# Binder replacements against a PAS domain-containing protein from Ferrovibrio

Target sequence: MTFSPARHLVPLLRPPQANLDAAQAARHQAHYGLVRDFLDYYISIHPGDALPTRTVFDPTAIPRLLPNLVLAEVVHQPDIARPRFRIKVAGDEVVQAMRMPLNGRFLDEIANTNEPTARFPIETRHSVVENGCLIYRRGQPRMRFSLDYAEVEYVHCPLAEDGVTVDHIVSIIYYKALETVTG

Starting binder sequence: NEAEEIDAAFEELEASLPEDMTLEELEKAIQRFLEKETSLSEDAKNRVAFRVIEVYFEEHGEVPPL

Folding the sequences together gives this model.
């Protein structure tokens, strides 16, 4: 993935074509079929000159991906400079990995915001909103997640009803289980 | 301009950190940076901190689970 976070500049929305390019680059990089299938769908609904809308995003077109899907709403509040992220839908595989209910909850209610690294999932979503551009990652999980999973691969993709201002983030998160010896 | 100050603060903070630093050491260094009195706004300091954490995770091949 070649897009820099907006830390070198004041937060700037990238043209939507940059997001489409990022989706195609992520599709090339994606290792797991579930993530590739999601990116194929996301690319298929992406206009060239605008971000995909929440309205066009149709979960019934990707039913096999739903267990690993997260849909988050970007919620702006008075007197708060950056938005909050409310999980509208989280698939059963994600709930299982997190070992807690997610639906209807804000990310800042889930994460321990007292630790800087625990804020990373929230800050990642801020970057998606501020740049209008998806973030793709693949790597090893940390802490208790490394006991259950060998790898995590995901993409967090913007949706914008007006084609520009990100109002939702739809994500696919694949958790590769550790191989265990079963007696 | 603040974007240039963010880049400069990032480079300075990153340069001050050892290459073999643990995550716990990173968290402490970031917390000290966030508490430090600077010309940067709170928002700017958070952006520097996130970028340093992001580079750490990328360099170690780590991905948070959500």
């Amino acid at each position: 993935m070649t897009f820099s976070p907006a830390r070198h500049l004041v937060p700037l929305l990238r043209p939507p074509q940059a997001n489409l390019d990022a989706a195609q680059a992520a599709r090339h990089q994606a290792h797991y079929g579930l993530v590739r299938d999601f990116l194929d769908y996301y690319i298929s609904i992406h206009p060239g000159d605008a971000l995909p809308t929440r309205t066009v995003f149709d979960p019934t077109a990707i039913p096999r991906l739903l267990p690993n899907l997260v849909l988050a709403e970007v919620v702006h509040q008075p007197d708060i400079a950056r938005p909050r992220f409310r999980i509208k839908v989280a698939g059963d595989e994600v709930v299982q990995a997190m070992r807690m209910p997610l639906n209807g909850r804000f990310l800042d209610e889930i994460a321990n915001t007292n630790e800087p690294t625990a804020r990373f999932p929230i800050e990642t979503r801020h970057s998606v909103v501020e740049n209008g551009c998806l973030i793709y990652r693949r790597g090893q999980p940390r802490m208790r997640f490394s006991l259950d999973y060998a790898e995590v691969e995901y993409v967090h993709c913007p949706l914008a009803e007006d084609g520009v201002t990100v109002d939702h983030i739809v994500s696919i998160i694949y958790y590769k289980a550790l191989e265990t010896v079963t007696g | 301009n603040e974007a240039e100050e963010i880049d400069a603060a990032f480079e300075e903070l990153e340069a001050s950190l050892p290459e073999d630093m643990t995550l716990e050491e990173l968290e402490k260094a970031i917390q000290r940076f966030l508490e430090k009195e600077t010309s940067l706004s709170e928002d700017a300091k958070n952006r520097v901190a996130f970028r340093v954490i992001e580079v750490y995770f990328e360099e170690h091949g780590e991905v948070p689970p959500l």

All structures and outcomes here are computed, and every statement about binding rests on a predicted interface rather than a measurement.

## Design 1: p.Glu54Lys

What happens when the binder's third helix takes the charge reversal p.Glu54Lys?

Prediction: The modelled interaction gets much weaker, so the starting binder remains the working design. Binder Glu54 rests against target Phe120 and forms a salt bridge with target Arg137. With lysine, no reliable bound structure emerges, plausibly because attraction to the arginine turns into repulsion.

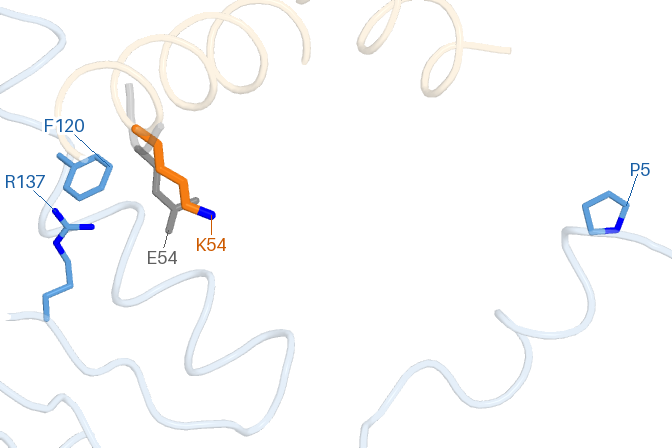
Binder p.Glu54Lys with target Phe120 and Arg137, showing the old side chain in gray, the new one in orange and target residues in blue. Dashes in these pictures mark polar contacts in a single prediction; the description keeps to bonds found in a majority of the models.

## Design 2: p.Ala3Gly, p.Ile53Tyr, p.Leu66Lys

How do p.Ala3Gly, p.Ile53Tyr and p.Leu66Lys fare together?

Prediction: This design ranks far lower. Binder Ala3 originally touches target Val10, Ile53 fits against target Pro116, Thr117 and Phe120, and the terminal Leu66 meets target Met98. Extra bulk or charge may spoil these largely nonpolar contacts, but the variant's placement is too uncertain to tell.

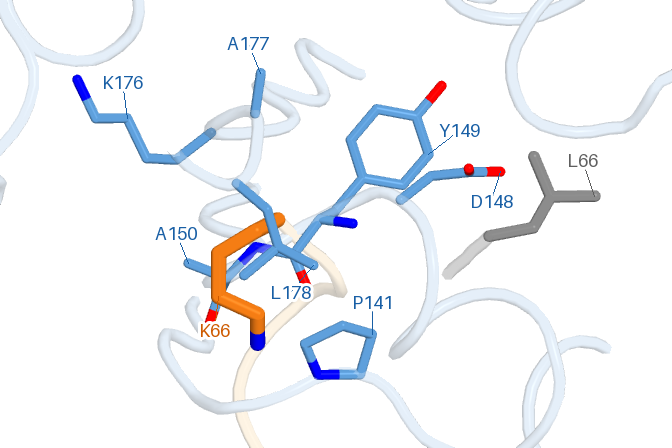
Binder p.Leu66Lys, laid onto the earlier pose, with target Pro141, Tyr149 and Lys176.

## Design 3: p.Asn46Ser, p.Phe57Glu, p.Pro65Leu

What follows from p.Asn46Ser and p.Phe57Glu in the third helix, with p.Pro65Leu in the tail?

Prediction: Predicted binding is much weaker, with no dependable pose. Binder Asn46 only grazes the target, whereas Phe57 lies against target Thr117, Phe120 and Arg142, and Pro65 against target Phe145. Losing the aromatic surface or the proline's rigidity could each be costly.

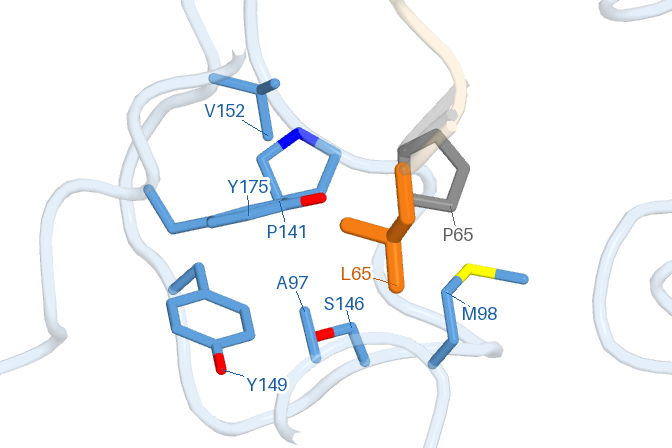
Binder p.Pro65Leu with target Met98, Val152 and Tyr175.

## Design 4: p.Phe50Tyr, p.Glu62Leu

What do p.Phe50Tyr in the third helix and p.Glu62Leu in the tail do?

Prediction: The modelled interaction gets stronger, and this becomes the working design. Binder Tyr50 keeps the phenylalanine's contacts with target Phe120 and Glu123, loses Thr124, and gains a hydrogen bond to target Arg137. Binder position 62 stays peripheral, though the tail gains contacts nearby. The added hydroxyl is a plausible explanation, but neither replacement is tested alone.

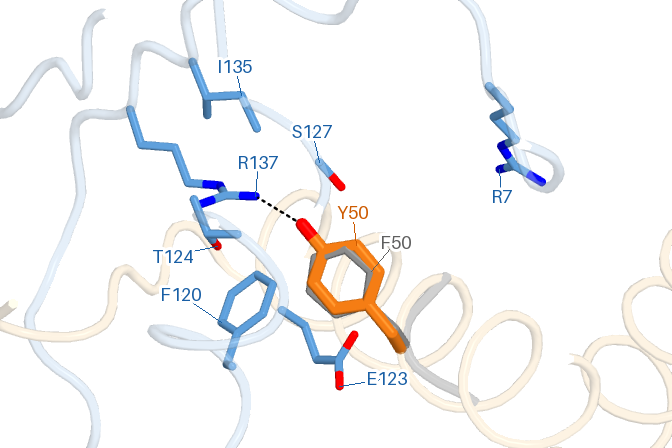
Binder p.Phe50Tyr with target Phe120, Glu123 and Arg137.

## Design 5: p.Glu27Tyr, p.Glu54Met

How does the binder respond to p.Glu27Tyr with p.Glu54Met?

Prediction: It ranks far lower, and its position on the target becomes uncertain. Binder Glu27, in the second helix, hydrogen bonds to target Thr117, which a bulky tyrosine may be unable to reproduce. Methionine at 54 also cannot form the salt bridge with target Arg137.

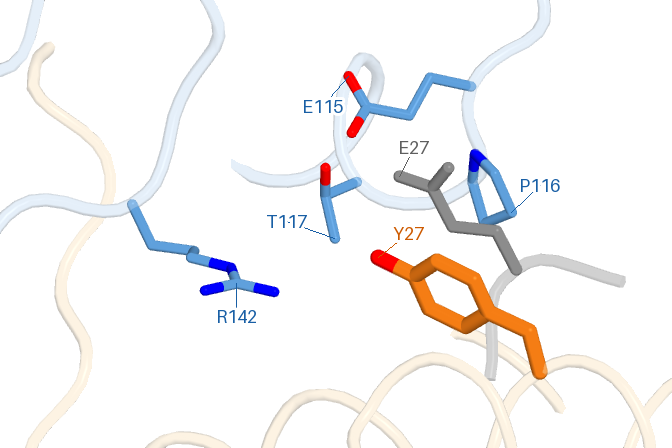
Binder p.Glu27Tyr with target Glu115, Pro116 and Thr117.

## Design 6: p.Phe10Asp

Does p.Phe10Asp in the first helix matter?

Prediction: Predicted binding is essentially unchanged, and the replacement is not kept. Binder Phe10 leans on target Leu9, while aspartate makes no lasting contact. A backbone hydrogen bond from binder Val63 to target Arg142 also disappears, so both contacts seem dispensable.

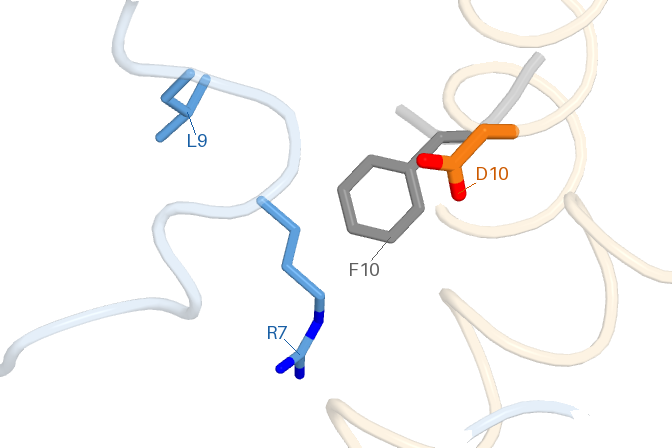
Binder p.Phe10Asp with target Arg7 and Leu9.

## Design 7: p.Glu27Asp, p.Arg51Ile, p.Ile53Asn

What comes of combining p.Glu27Asp, p.Arg51Ile and p.Ile53Asn?

Prediction: The modelled interaction gets much weaker, leaving no trustworthy complex. In the binder, aspartate at 27 retains a negative charge where glutamate sits near target Glu115, and isoleucine replaces an arginine touching target Leu9. Asparagine at 53 may be too polar for target Pro116 and Phe120, although these effects cannot be separated.

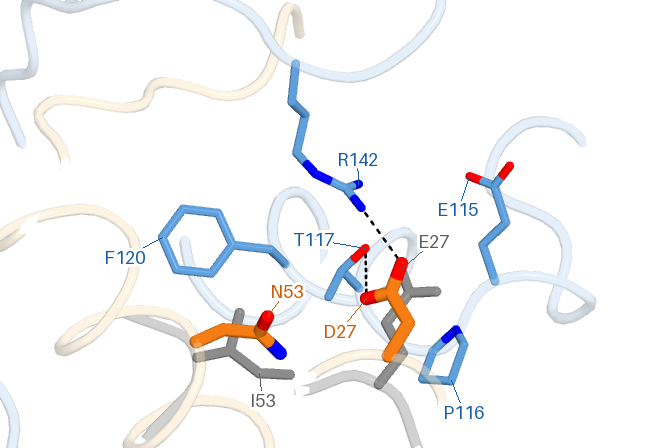
Binder p.Glu27Asp and p.Ile53Asn with target Glu115, Pro116, Thr117 and Phe120.

## Design 8: p.Ile6Val, p.Glu27Lys, p.Val63Gly

Where do p.Ile6Val, p.Glu27Lys and p.Val63Gly leave the binder?

Prediction: The design ranks far lower, without a settled pose. Binder Val63 sits against target strand residues Arg137 to Gly139, Val152 and Tyr154, and glycine removes that side chain while probably loosening the tail. Binder Ile6's contact with target Leu9 and Glu27's hydrogen bond to target Thr117 may suffer too.

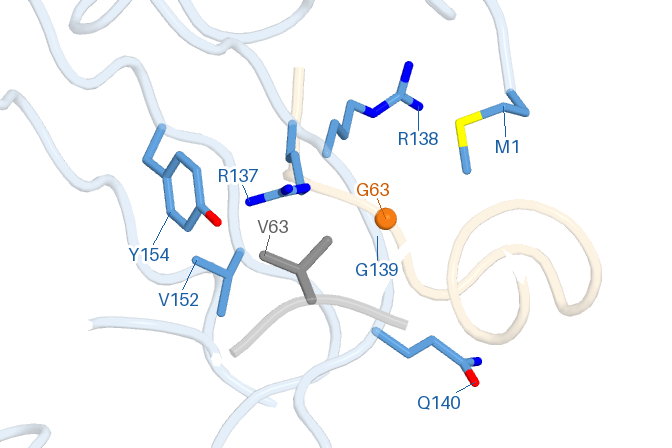
Binder p.Val63Gly, laid onto the earlier pose, with target Arg137, Val152 and Tyr154.

## Design 9: p.Gln31Phe, p.Glu54Val

What is the effect of two hydrophobic replacements, p.Gln31Phe and p.Glu54Val?

Prediction: Predicted binding is much weaker. Binder Phe31 makes fuller contact with target Pro116 than glutamine does, and Val54 still meets target Phe120. However, the salt bridge to target Arg137 is gone, and the added nonpolar contact does not appear to compensate.

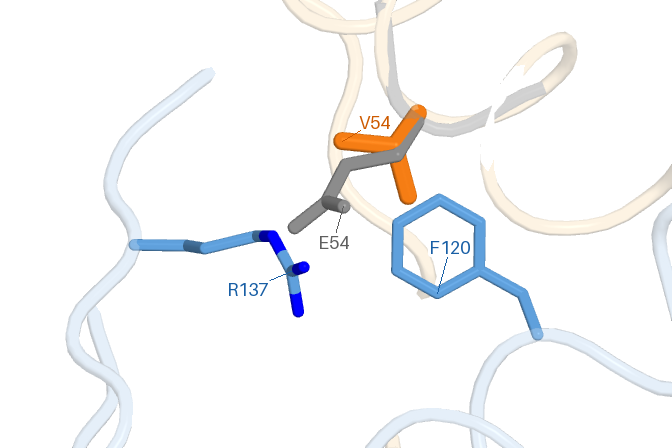
Binder p.Glu54Val with target Phe120 and Arg137.

## Design 10: p.Glu27Leu, p.Gln31Ser, p.Phe57Ile

How does the set p.Glu27Leu, p.Gln31Ser and p.Phe57Ile compare with the working design?

Prediction: It ranks far lower and yields no convincing bound arrangement. Leucine at binder position 27 lacks a side-chain group to hydrogen bond with target Thr117, and isoleucine at 57 offers target Phe120 no aromatic ring. Either could matter more than shortening Gln31, which only brushes target Pro116.

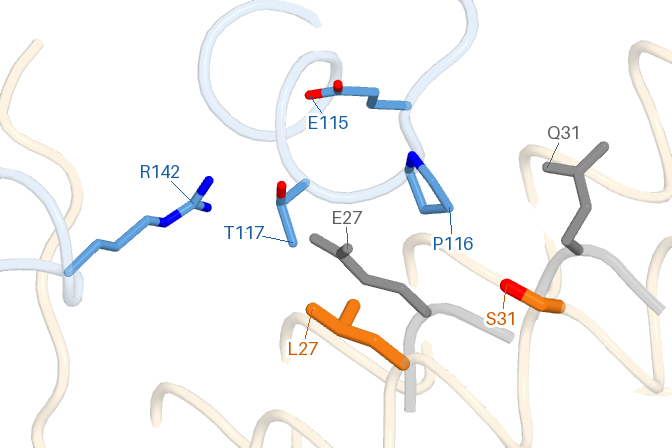
Binder p.Glu27Leu and p.Gln31Ser with target Glu115, Pro116 and Thr117.

## Design 11: p.Arg47Glu

What does the charge reversal p.Arg47Glu do in the third helix?

Prediction: The modelled interaction gets much weaker. Binder Arg47 sits near the like charge of target Arg82, but it pairs with target Glu130 and contacts target Leu9 and Pro11. Glutamate loses the salt bridge and makes only glancing contacts, suggesting that arginine's interactions outweigh the nearby repulsion.

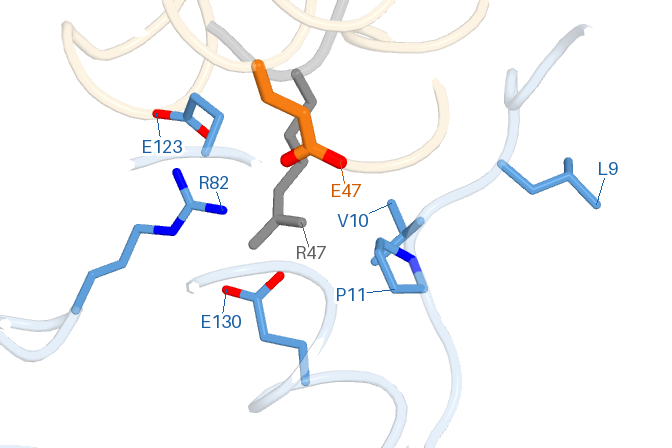
Binder p.Arg47Glu with target Leu9, Arg82 and Glu130.

## Design 12: p.Phe10Lys, p.Gln31Met, p.Glu54Trp

What results from p.Phe10Lys, p.Gln31Met and p.Glu54Trp?

Prediction: The combination ranks lower. Binder Lys10 loses target Leu9, Met31 settles against target Pro116, and Trp54 spans target Phe120 and Ile135. Target Arg137 loses its partner at 54 but pairs with binder Glu58, which may soften the loss.

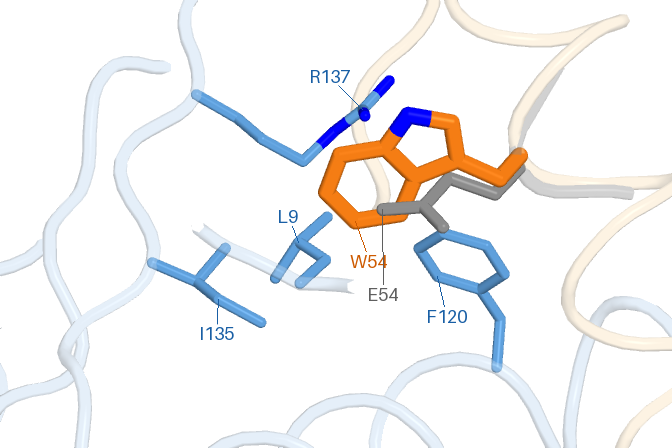
Binder p.Glu54Trp with target Phe120, Ile135 and Arg137.

## Design 13: p.Glu54Met

How does p.Glu54Met fare alone?

Prediction: Predicted binding is weaker. Methionine only skims target Phe120 and Arg137, and binder Glu58 again takes over the salt bridge, apparently without fully replacing Glu54. The drop is smaller than in design 5, suggesting that p.Glu27Tyr adds to the loss there.

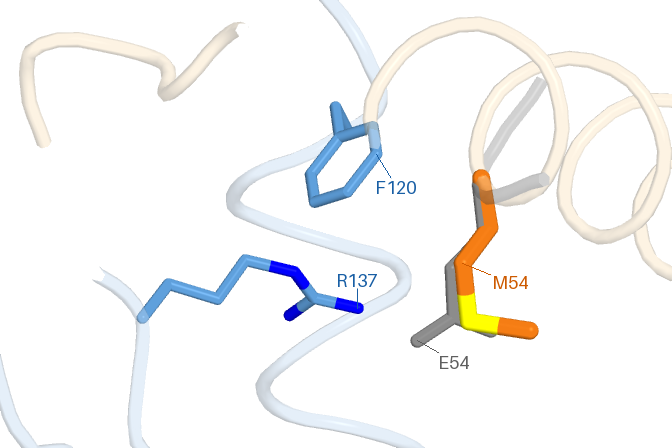
Binder p.Glu54Met with target Phe120 and Arg137.

## Design 14: p.Glu27Asn

What happens with p.Glu27Asn in the second helix?

Prediction: The modelled interaction gets stronger, making this the new working design. Binder Asn27 keeps the hydrogen bond to target Thr117, adds another to its backbone, and removes the negative charge beside target Glu115. Binder Leu23 and Leu26 also gain contact with that threonine. A short, neutral amide seems to suit this spot.

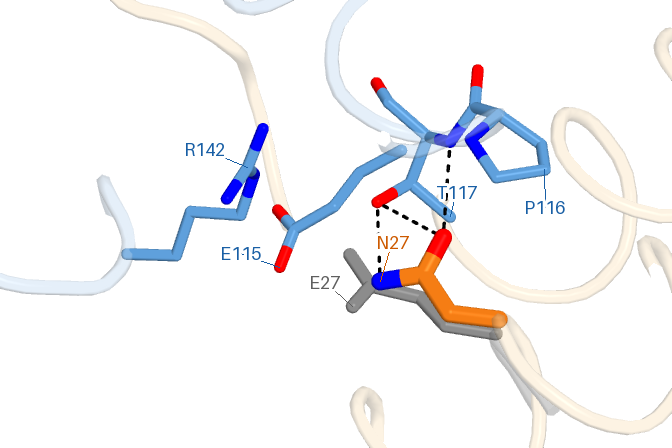
Binder p.Glu27Asn with target Glu115, Pro116 and Thr117.

## Design 15: p.Asn46Asp, p.Pro64Asp, p.Leu66Phe

What do p.Asn46Asp in the third helix and the tail replacements p.Pro64Asp and p.Leu66Phe do together?

Prediction: The design ranks higher, and all three enter the working design. Binder position 46, previously without stable contacts, forms a salt bridge with target Arg119 despite the nearby target Glu123. Binder Asp64 retains proline's contacts and adds a hydrogen bond to target Tyr154.

Where binder Leu66 touches target Met98 and Leu107, phenylalanine also reaches Val70, Ile87, Val94, Leu102 and Ile173, apparently filling a hydrophobic pocket. Any of the three replacements could contribute to the gain.

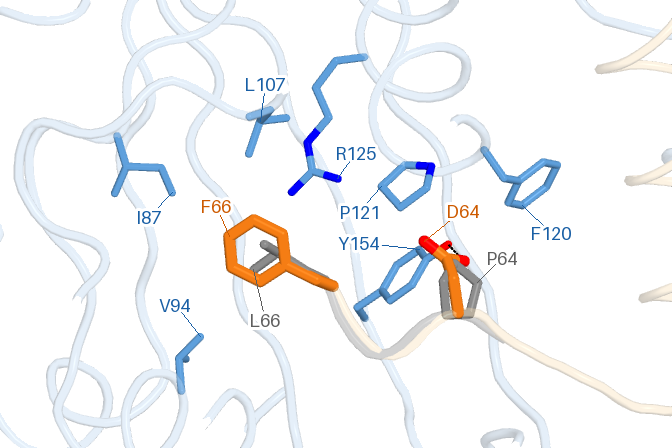
Binder p.Leu66Phe and p.Pro64Asp with target Ile87, Val94, Leu107 and Tyr154.

## Design 16: p.Phe66Arg

How does the terminal replacement p.Phe66Arg affect the binder?

Prediction: Predicted binding is much weaker, and the pose moves. Arginine touches target Met98 and Pro121 but loses most of phenylalanine's pocket contacts, along with the backbone hydrogen bond to target His156. A charged group probably fits poorly among these nonpolar side chains.

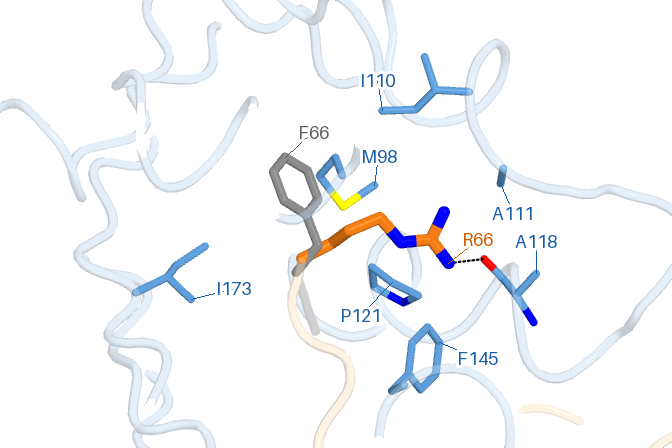
Binder p.Phe66Arg with target Met98, Pro121 and Ile173.

## Design 17: p.Tyr50Arg, p.Asp64Leu

What is the outcome of p.Tyr50Arg with p.Asp64Leu?

Prediction: The modelled interaction gets much weaker, and no credible pose remains. Arginine at binder position 50 removes the ring against target Phe120 and may repel target Arg137. Leucine at 64 cannot make aspartate's hydrogen bond to target Tyr154. Their separate costs are unknown.

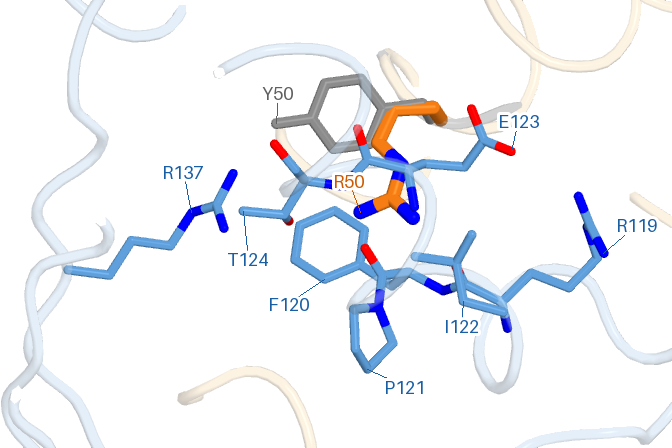
Binder p.Tyr50Arg, laid onto the earlier pose, with target Phe120, Glu123 and Arg137.

## The resulting binder

Design 15 is the best overall, ranking far higher than the start, with a confidently predicted interface. It carries p.Glu27Asn, p.Asn46Asp, p.Phe50Tyr, p.Glu62Leu, p.Pro64Asp and p.Leu66Phe.

Final binder sequence: NEAEEIDAAFEELEASLPEDMTLEELNKAIQRFLEKETSLSEDAKDRVAYRVIEVYFEEHGLVDPF

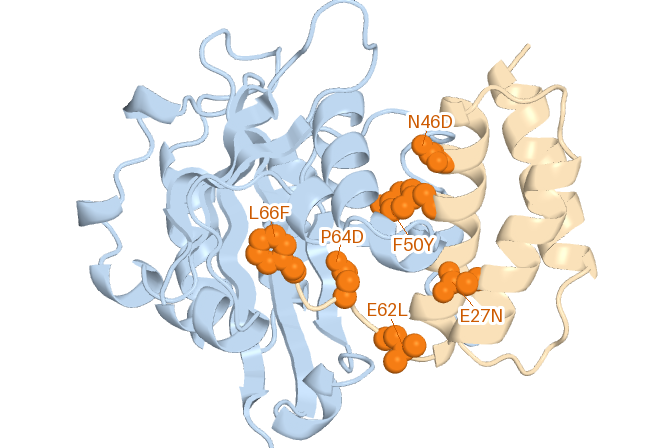
The whole final complex, with the target in pale blue, the binder in pale orange and side chains that differ from the start as orange spheres.

## What the predictions favor against this target

In the binder's third helix, the predictions favor glutamate at 54 for target Arg137 and arginine at 47 for target Glu130. Tyr50, Ile53 and Phe57 supply hydrophobic surface around target Phe120, and Asp46 pairs with target Arg119, although these four positions are changed only in combinations. In the second helix, a neutral asparagine at 27 is favored for hydrogen bonding to target Thr117.

The favored tail has Val63 against the target's strands, Asp64 bonded to target Tyr154, Pro65 against target Phe145, and a large nonpolar residue, Phe66, in the pocket around target Met98.

The predictions argue most clearly against reversing the charge at binder positions 47 or 54, trading Glu54 for a hydrophobic residue, or placing a positive charge at 66. Binder position 10 appears to contribute little.